# Designing a minibinder for the ribonuclease P protein

The target was the protein component of ribonuclease P from the endosymbiont of Pachyrhynchus infernalis.

Target sequence: MKLNSFKKKYKLSFSYGKIISNNFFFKKSDFFKINYSNNNLNYPRLGIYISKKCIKLSNKRNLLKRLIREYFRINKYKIYNLDYILKLKYNFNFNYNYNIDYFKKDINKIFNFFIKRNI

Starting minibinder: SLEEKIEGMSEEELDAFEEKLNKKNGLKPALQLMDSVIAYYKAGDLEKAIEELMKNKVMLPKEDVQKAIAYGKEKMGGDPDFDKMIELVEAN

Predicted starting complex, target first:
Amino acid sequence: MKLNSFKKKYKLSFSYGKIISNNFFFKKSDFFKINYSNNNLNYPRLGIYISKKCIKLSNKRNLLKRLIREYFRINKYKIYNLDYILKLKYNFNFNYNYNIDYFKKDINKIFNFFIKRNI
Amino acid sequence: SLEEKIEGMSEEELDAFEEKLNKKNGLKPALQLMDSVIAYYKAGDLEKAIEELMKNKVMLPKEDVQKAIAYGKEKMGGDPDFDKMIELVEAN
């Protein structure tokens, strides 16, 4: 019960219209673009956008979403408290370049921008 | 709708649109984050003040962060402990 409620707490419904009305900074990696904005919370939130244009098969899109959410779940206390929208960049070749290990590596790369630095 | 318009954009068009929105906001996001840093500092929550300043560095262009730091130092009237906190964050 609490675990499910806790996961919902960290989910951000994807809506470019709602988020883009504020500041909308972004960073990019090989495969991803991440938009981020300040929130007034003591925890981060994540939305994921993977277009059918990028990955045709829904089970593959859902697998990639699970990889991203798992990374987020493990690292959420190390990541700055921002609202994040993670988007898979347009690439016609993702349907034949679907590689879990490359995605895992790049998920680490894109989120590394936002890992808290202790001092 | 705005969402339909965004879906019709190429990646380059969307990037340019978002950068235009960021330009429109100017220094406002950096100054708002610095005001948060100051609020935590004045409340005695140095750990959160430092975290907010580090978040400023991650989120925002370097030039905007530097201008927000100058703003914060001036607003604090030359408070030496506030300035030391800034130096600690700048070193890391």
């Amino acid at each position: 019960m609490k675990l499910n409620s806790f996961k919902k707490k960290y989910k951000l419904s994807f809506s470019y219209g709602k988020i883009i009305s504020n500041n909308f900074f972004f960073k990019k990696s090989d495969f991803f673009k991440i938009n981020y904005s300040n929130n007034n919370l003591n925890y981060p939130r994540l939305g994921i956008y993977i277009s059918k244009k990028c990955i045709k098969l829904s089970n593959k899109r859902n697998l990639l979403k699970r990889l991203i959410r798992e990374y987020f779940r493990i690292n959420k206390y190390k990541i700055y408290n921002l609202d994040y929208i993670l988007k898979l960049k347009y690439n016609f070749n993702f349907n034949y370049n679907y590689n879990i290990d490359y995605f895992k590596k790049d998920i680490n790369k894109i989120f590394n921008f936002f890992i808290k630095r202790n001092i | 709708s705005l969402e339909e318009k965004i879906e019709g954009m190429s990646e380059e068009e969307l990037d340019a649109f978002e950068e235009k929105l960021n330009k429109k906001n100017g220094l406002k996001p950096a100054l708002q984050l610095m005001d948060s840093v100051i609020a935590y500092y004045k409340a005695g929550d140095l750990e959160k003040a430092i975290e907010e300043l580090m978040k400023n560095k991650v989120m925002l262009p370097k030039e905007d962060v530097q201008k927000a730091i100058a703003y914060g130092k001036e607003k604090m009237g030359g408070d030496p402990d506030f300035d030391k906190m800034i130096e600690l964050v700048e070193a890391n």

All structures and effects described here were computed, and none was measured in an experiment.

## The region around target N38 and F25

The first variant was L33→Q, in binder helix 2, where the leucine only grazed the target's N38. The model suggested that this swap left affinity higher than before, and the variant became the baseline. Q33 formed a hydrogen bond with N38, and binder V58 gained a backbone hydrogen bond to target K27. An amide probably suited the polar asparagine better than a hydrocarbon did.

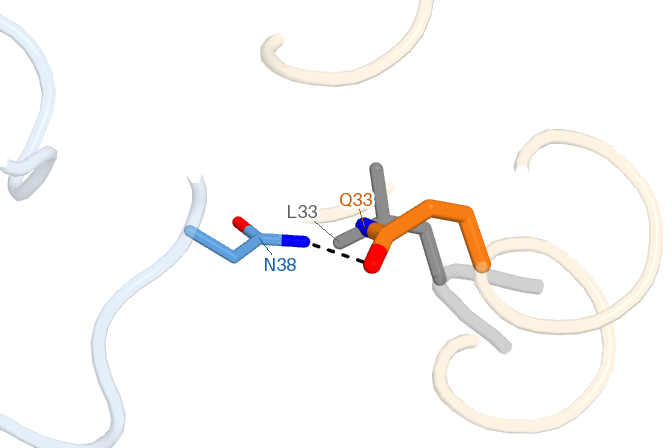
L33→Q beside target N38, with the old side chain in gray, the new one in orange and target residues in blue. Dashes in these pictures mark polar contacts in a single prediction; the text goes by what most predictions agree on, which may be fewer bonds.

E51→Q + M59→Q changed binder helix 3. E51 lay at the fringe of target Y80, N81 and K116, while M59 rested against target F25, Y36, S37, N38 and L82 and made a backbone hydrogen bond to Y36. With both swaps introduced, the predicted verdict was severe impairment. The model could not place the binder reliably, so no new contacts could be read. Making the well-surrounded methionine polar was a plausible cause, but neither swap was tested alone.

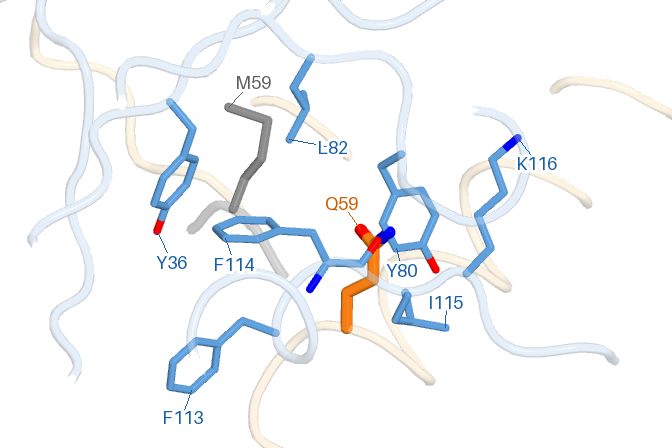
M59→Q laid onto the earlier design's pose, with target residues including Y36, Y80, L82 and F114.

P29→I replaced a helix 2 proline that touched the target's F25. Per the model, binding moved upward, and the swap joined Q33 in the baseline. I29 kept F25 and also reached target N23, although helix 1 lost some contacts. Isoleucine may have covered this patch more fully, while restoring the backbone NH that proline lacks.

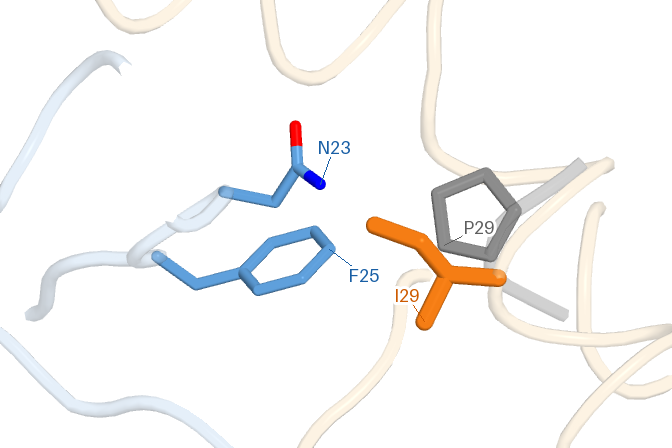
P29→I with target N23 and F25.

## Helix 4 and the surfaces near target Y90 and Y80

E74→K reversed a charge in binder helix 4, at a residue with no lasting target contact. The computed effect on binding was neutral, and the baseline stayed. The lysine found no steady partner either, so the site was probably too remote for its charge to matter.

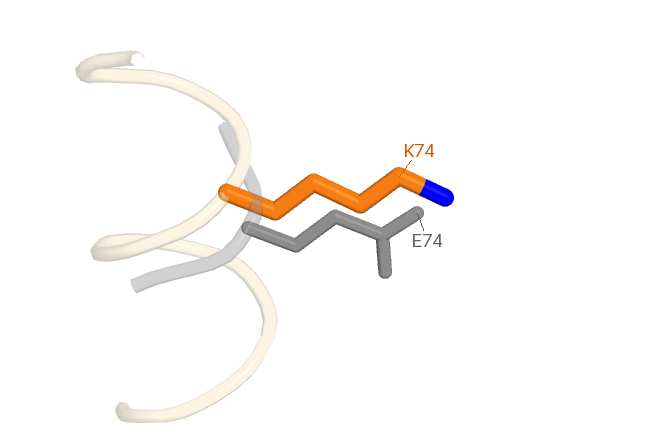
E74→K, with no target residue near enough to be drawn.

E11→Y + Q33→K altered helix 2. E11 lay against target K89 and Y90 and hydrogen-bonded to the Y90 backbone, while Q33 now only brushed target N38. The pair was predicted to be strongly detrimental and was dropped. Y11 still touched Y90 but lost K89 and the hydrogen bond, whereas K33 hydrogen-bonded to N38. A bulky ring, or added positive charge facing a lysine-rich target, could have been responsible; the two could not be separated.

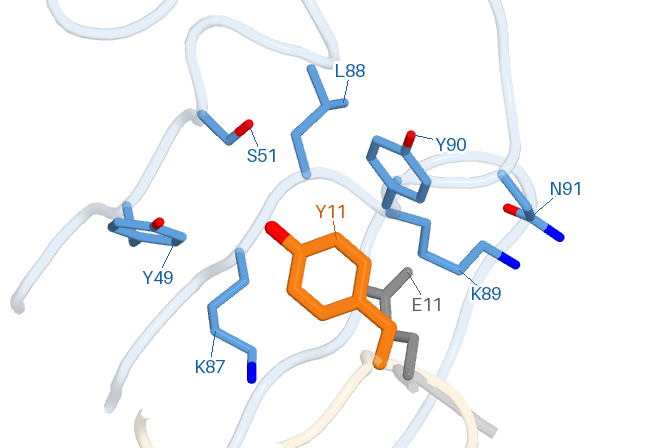
E11→Y with target residues including K87, K89 and Y90.

K55→G removed a helix 3 side chain that hydrogen-bonded to target N38 and lay along Y80 and L82. The model suggested affinity far lower than before. Glycine retained only a faint touch on Y80, and binder M59 lost target F25. Lysine had apparently served twice, its tip bonding and its carbon chain covering nonpolar surface. Glycine also tends to destabilize helices.

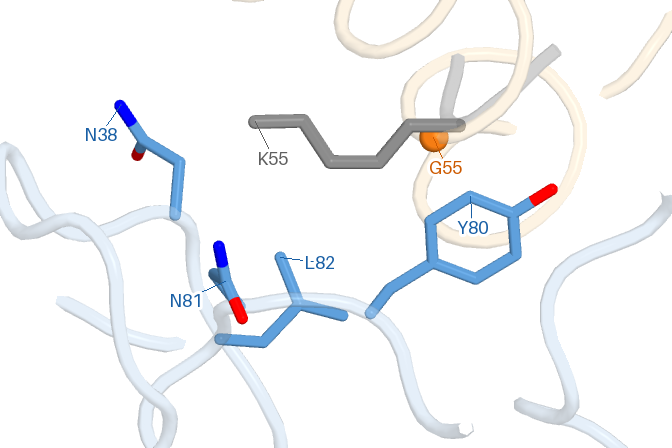
K55→G with target N38, Y80, N81 and L82.

## The patch around target Y16 and I20

F17→L shortened a helix 2 residue that rested on the target's I20. The predicted verdict was no change, so F17 stayed. Leucine kept the same contact, which suggested that a nonpolar group sufficed and an aromatic ring was unnecessary.

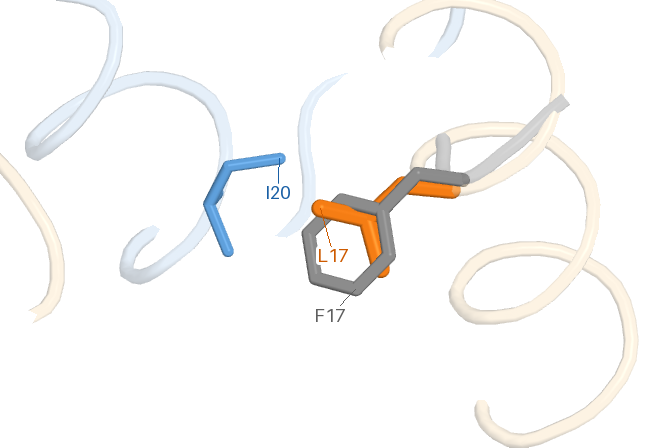
F17→L with target I20.

I6→V trimmed a helix 1 residue in contact with target Y16. Per the model, binding moved neither up nor down, and the swap was not kept. Valine still reached Y16, so the missing carbon probably contributed little. Nearby, the binder gained contacts with target G17 and F24 and lost some with I20 and N23.

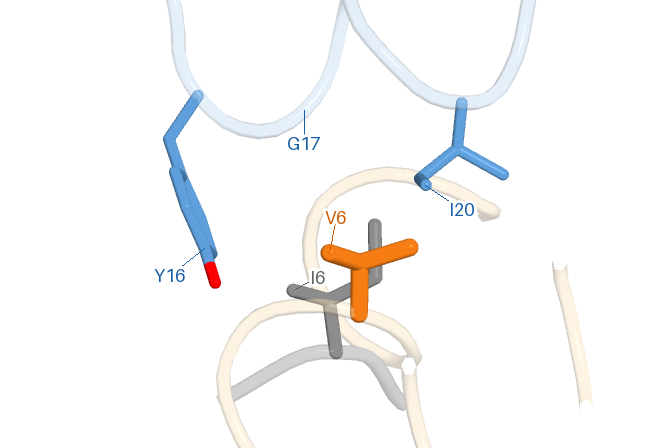
I6→V with target Y16, G17 and I20.

I6→L changed the branching of that same side chain against Y16. Its computed effect was also neutral, leaving I6 in the baseline. Leucine touched target I20 instead, and binder E11 gained a salt bridge to target K28. The patch seemed to accept several aliphatic shapes.

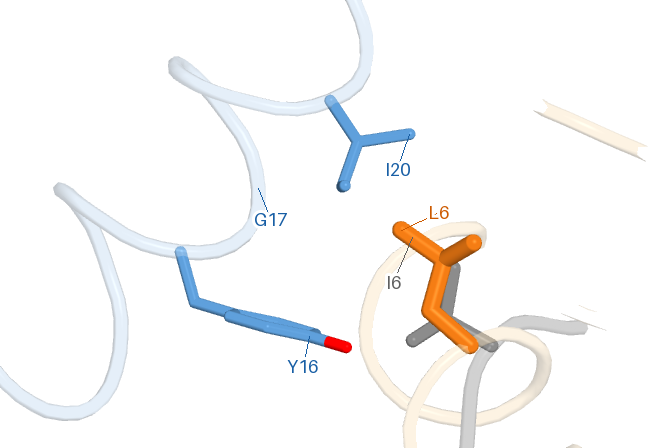
I6→L with target Y16, G17 and I20.

## Helix 2 and the target's C-terminal tail

E11→M replaced the glutamate that contacted target K89 and Y90 and bonded to the Y90 backbone. The swap was likely neutral for binding and was set aside. Methionine lay against target K87 and Y90 without the hydrogen bond. That bond thus appeared dispensable, and its loss alone was a poor explanation for the earlier result with E11→Y + Q33→K.

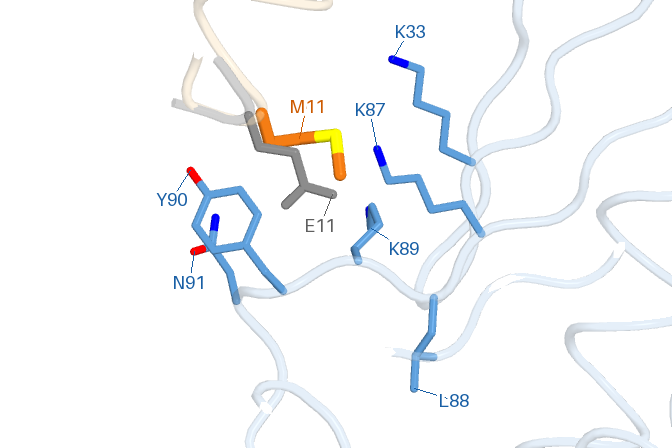
E11→M with target residues including K87, K89 and Y90.

G26→P altered a helix 2 glycine that just skimmed the target's F25. The model suggested that affinity fell far below the baseline's. Proline did contact F25, but the binder shifted: its D15, E18 and E19 all lost target F26, and new contacts arose with target F24, Y49 and K87. A rigid ring here probably distorted the helix or pushed it off its seat.

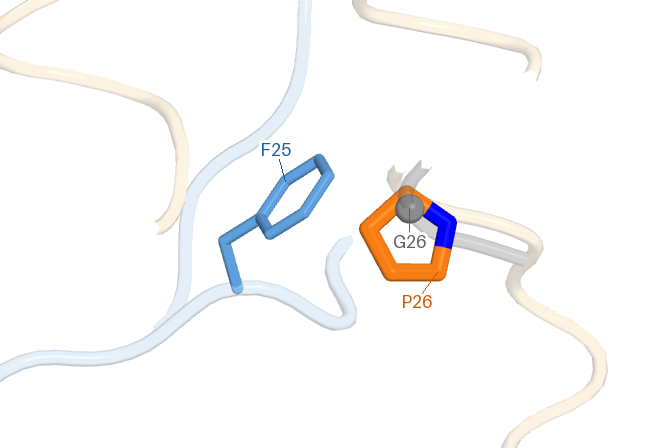
G26→P with target F25.

L88→M changed a helix 5 residue touching I119, the target's last residue. The predicted verdict was no change, and L88 was retained. Methionine made the same contact, as might be expected from a nonpolar side chain of similar size.

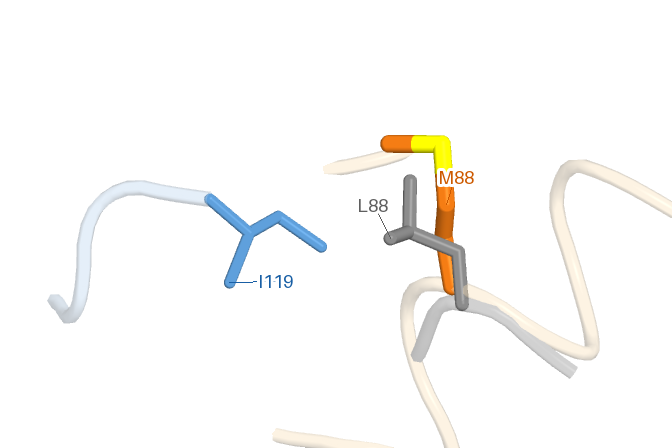
L88→M with target I119.

M54→V shortened a helix 3 residue that reached target R117 and I119. Per the model, binding moved sharply downward. Valine lost both partners and touched target Y80 instead, and a new hydrogen bond from binder K55 to the target's N81 backbone did not compensate. Holding the tail seemed to require methionine's long nonpolar chain; valine is also a poorer helix former.

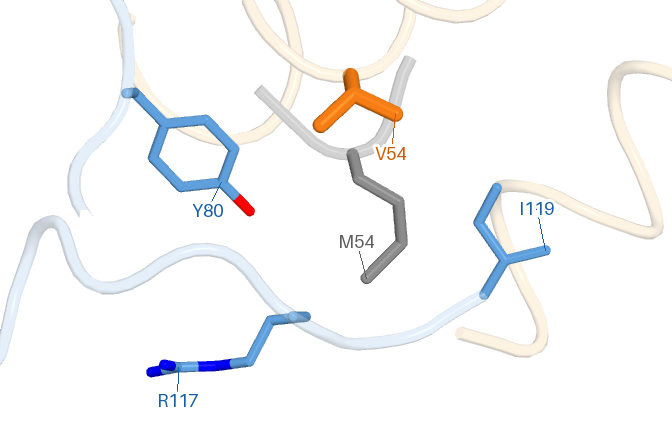
M54→V with target Y80, R117 and I119.

E11→L returned to the glutamate beside target K89 and Y90. The computed effect was neutral, so E11 remained. Leucine kept only K89, giving up Y90 and its backbone hydrogen bond. As with methionine, neither the charge nor that bond appeared essential.

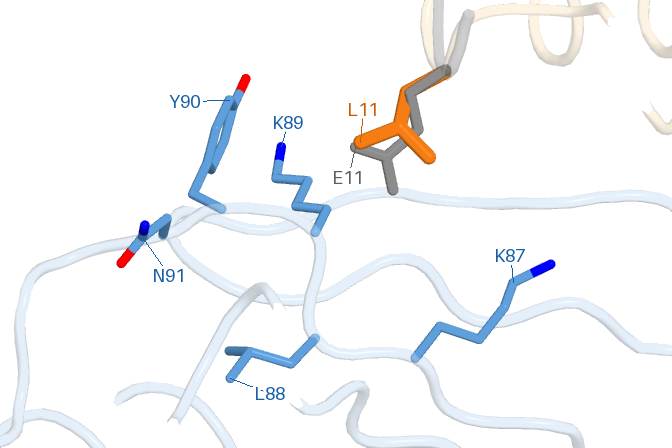
E11→L with target residues including K89 and Y90.

## The surfaces near target F26 and I119

E18→F replaced a helix 2 glutamate that formed a salt bridge with target K33, hydrogen-bonded to N35 and touched I20 and F26. The swap was predicted to be highly detrimental. Phenylalanine kept I20 and F26 and added target F24, but lost both polar bonds, while binder L14 lost target Y16. Extra nonpolar contact apparently could not make up for leaving K33 and N35 without their partner.

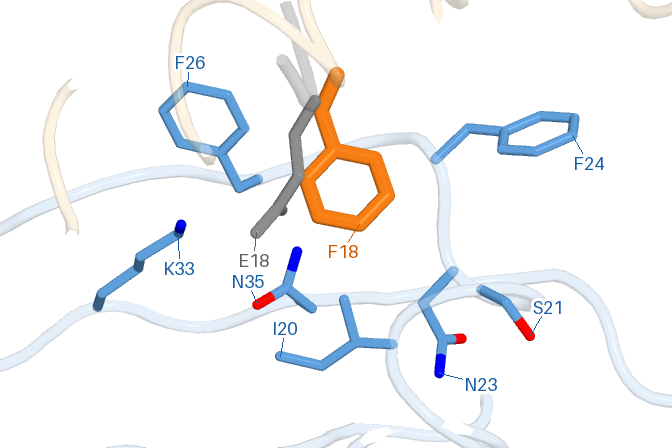
E18→F with target residues including F24, F26, K33 and N35.

N25→E put a charge on a helix 2 residue that hydrogen-bonded to target N23. The model suggested that affinity stayed where it was, and the baseline was unchanged. E25 lost that bond and leaned on target F24, which binder E18 now also touched. The bond was probably minor, or was offset by the new contacts.

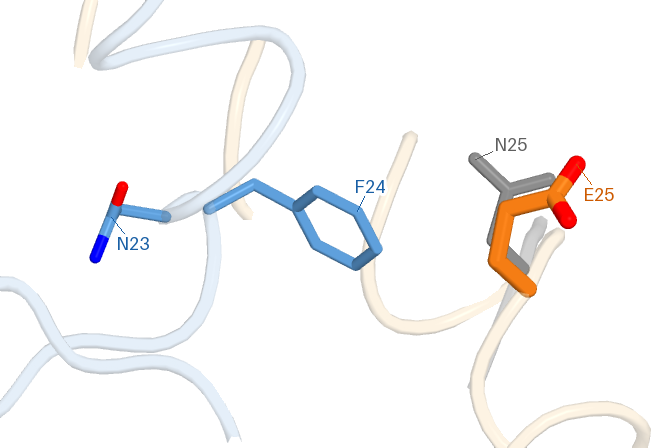
N25→E with target N23 and F24.

M54→E made an acid of the methionine lying against target R117 and I119. The predicted verdict was impairment, though milder than with valine. Glutamate only grazed target Y80, R117 and N118, forming no salt bridge with the arginine. Binder I50 and L88 lost I119, and binder N92 lost its backbone hydrogen bond to R117. Both replacements therefore pointed to a need for length and nonpolar character together.

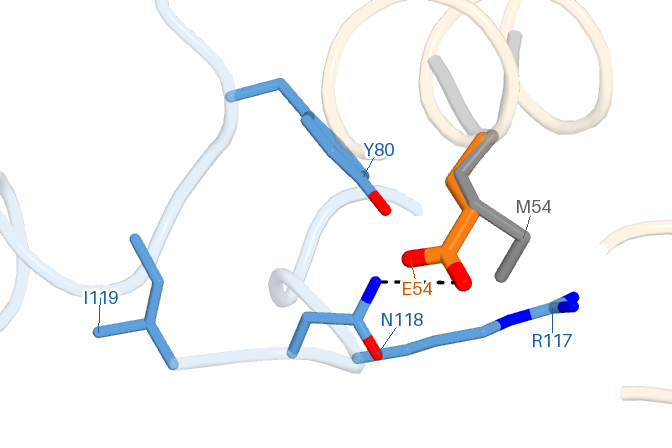
M54→E with target Y80, R117, N118 and I119.

E19→A + I86→V combined swaps in helices 2 and 5. E19 lay against target F26, whereas I86 had no persistent target contact. Per the model, binding moved upward, and both swaps entered the baseline. A19 only brushed F26, and V86 remained clear of the interface, so the contacts did not explain the gain. Alanine's preference for helices may have helped, but neither swap could be credited separately.

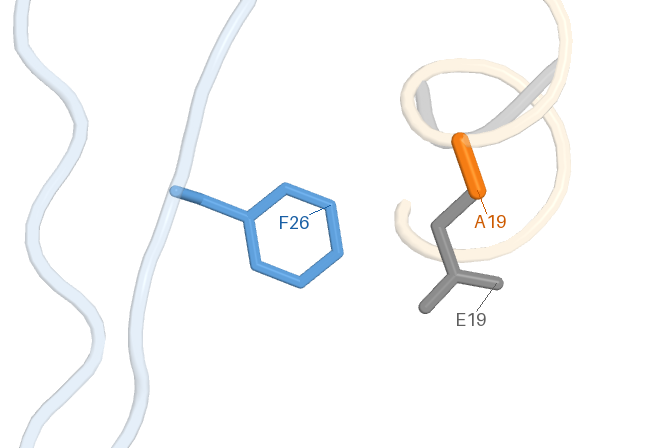
E19→A with target F26.

## The complex as a whole

The best design carried L33→Q + P29→I + E19→A + I86→V. Its predicted binding was far better than that of the starting design, and its interface was modelled with confidence.

Final sequence: SLEEKIEGMSEEELDAFEAKLNKKNGLKIALQQMDSVIAYYKAGDLEKAIEELMKNKVMLPKEDVQKAIAYGKEKMGGDPDFDKMVELVEAN

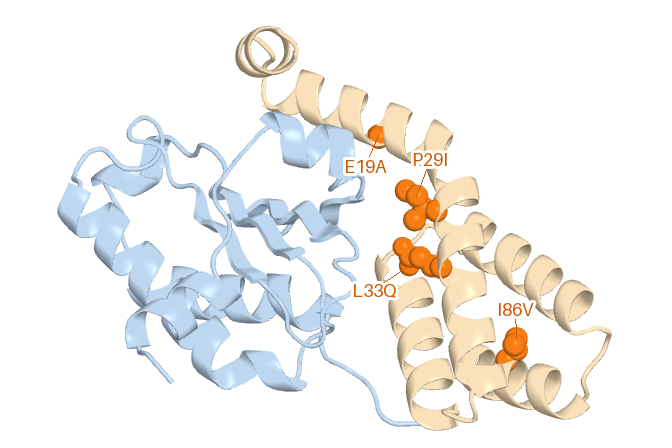
The final complex, with the target in pale blue, the binder in pale orange and side chains that differ from the start as orange spheres.

The predictions favored an interface carried by binder helices 2 and 3. In helix 2, they favored an acid at 18 for target K33 and N35, isoleucine over proline at 29 against target F25, and glutamine over leucine at 33 near target N38. Binder D15 formed salt bridges with target K28 and K33 in the final model, but was never varied.

In helix 3, they favored a long nonpolar side chain at 54, holding target I119 along with binder I50, L88, V89 and N92. At 55 they favored lysine, able both to bond to target N38 and to cover Y80 and L82. M59, set against target F25 and Y36 to N38, looked worth preserving, although it was changed only as part of a pair.

Binder positions 6, 17 and 88 accepted similar nonpolar residues, position 11 accepted methionine or leucine, and 25 and 74 tolerated changes of charge. The predictions argued against proline at 26, phenylalanine at 18, glycine at 55, a short or acidic residue at 54, and the pairs E51→Q + M59→Q and E11→Y + Q33→K.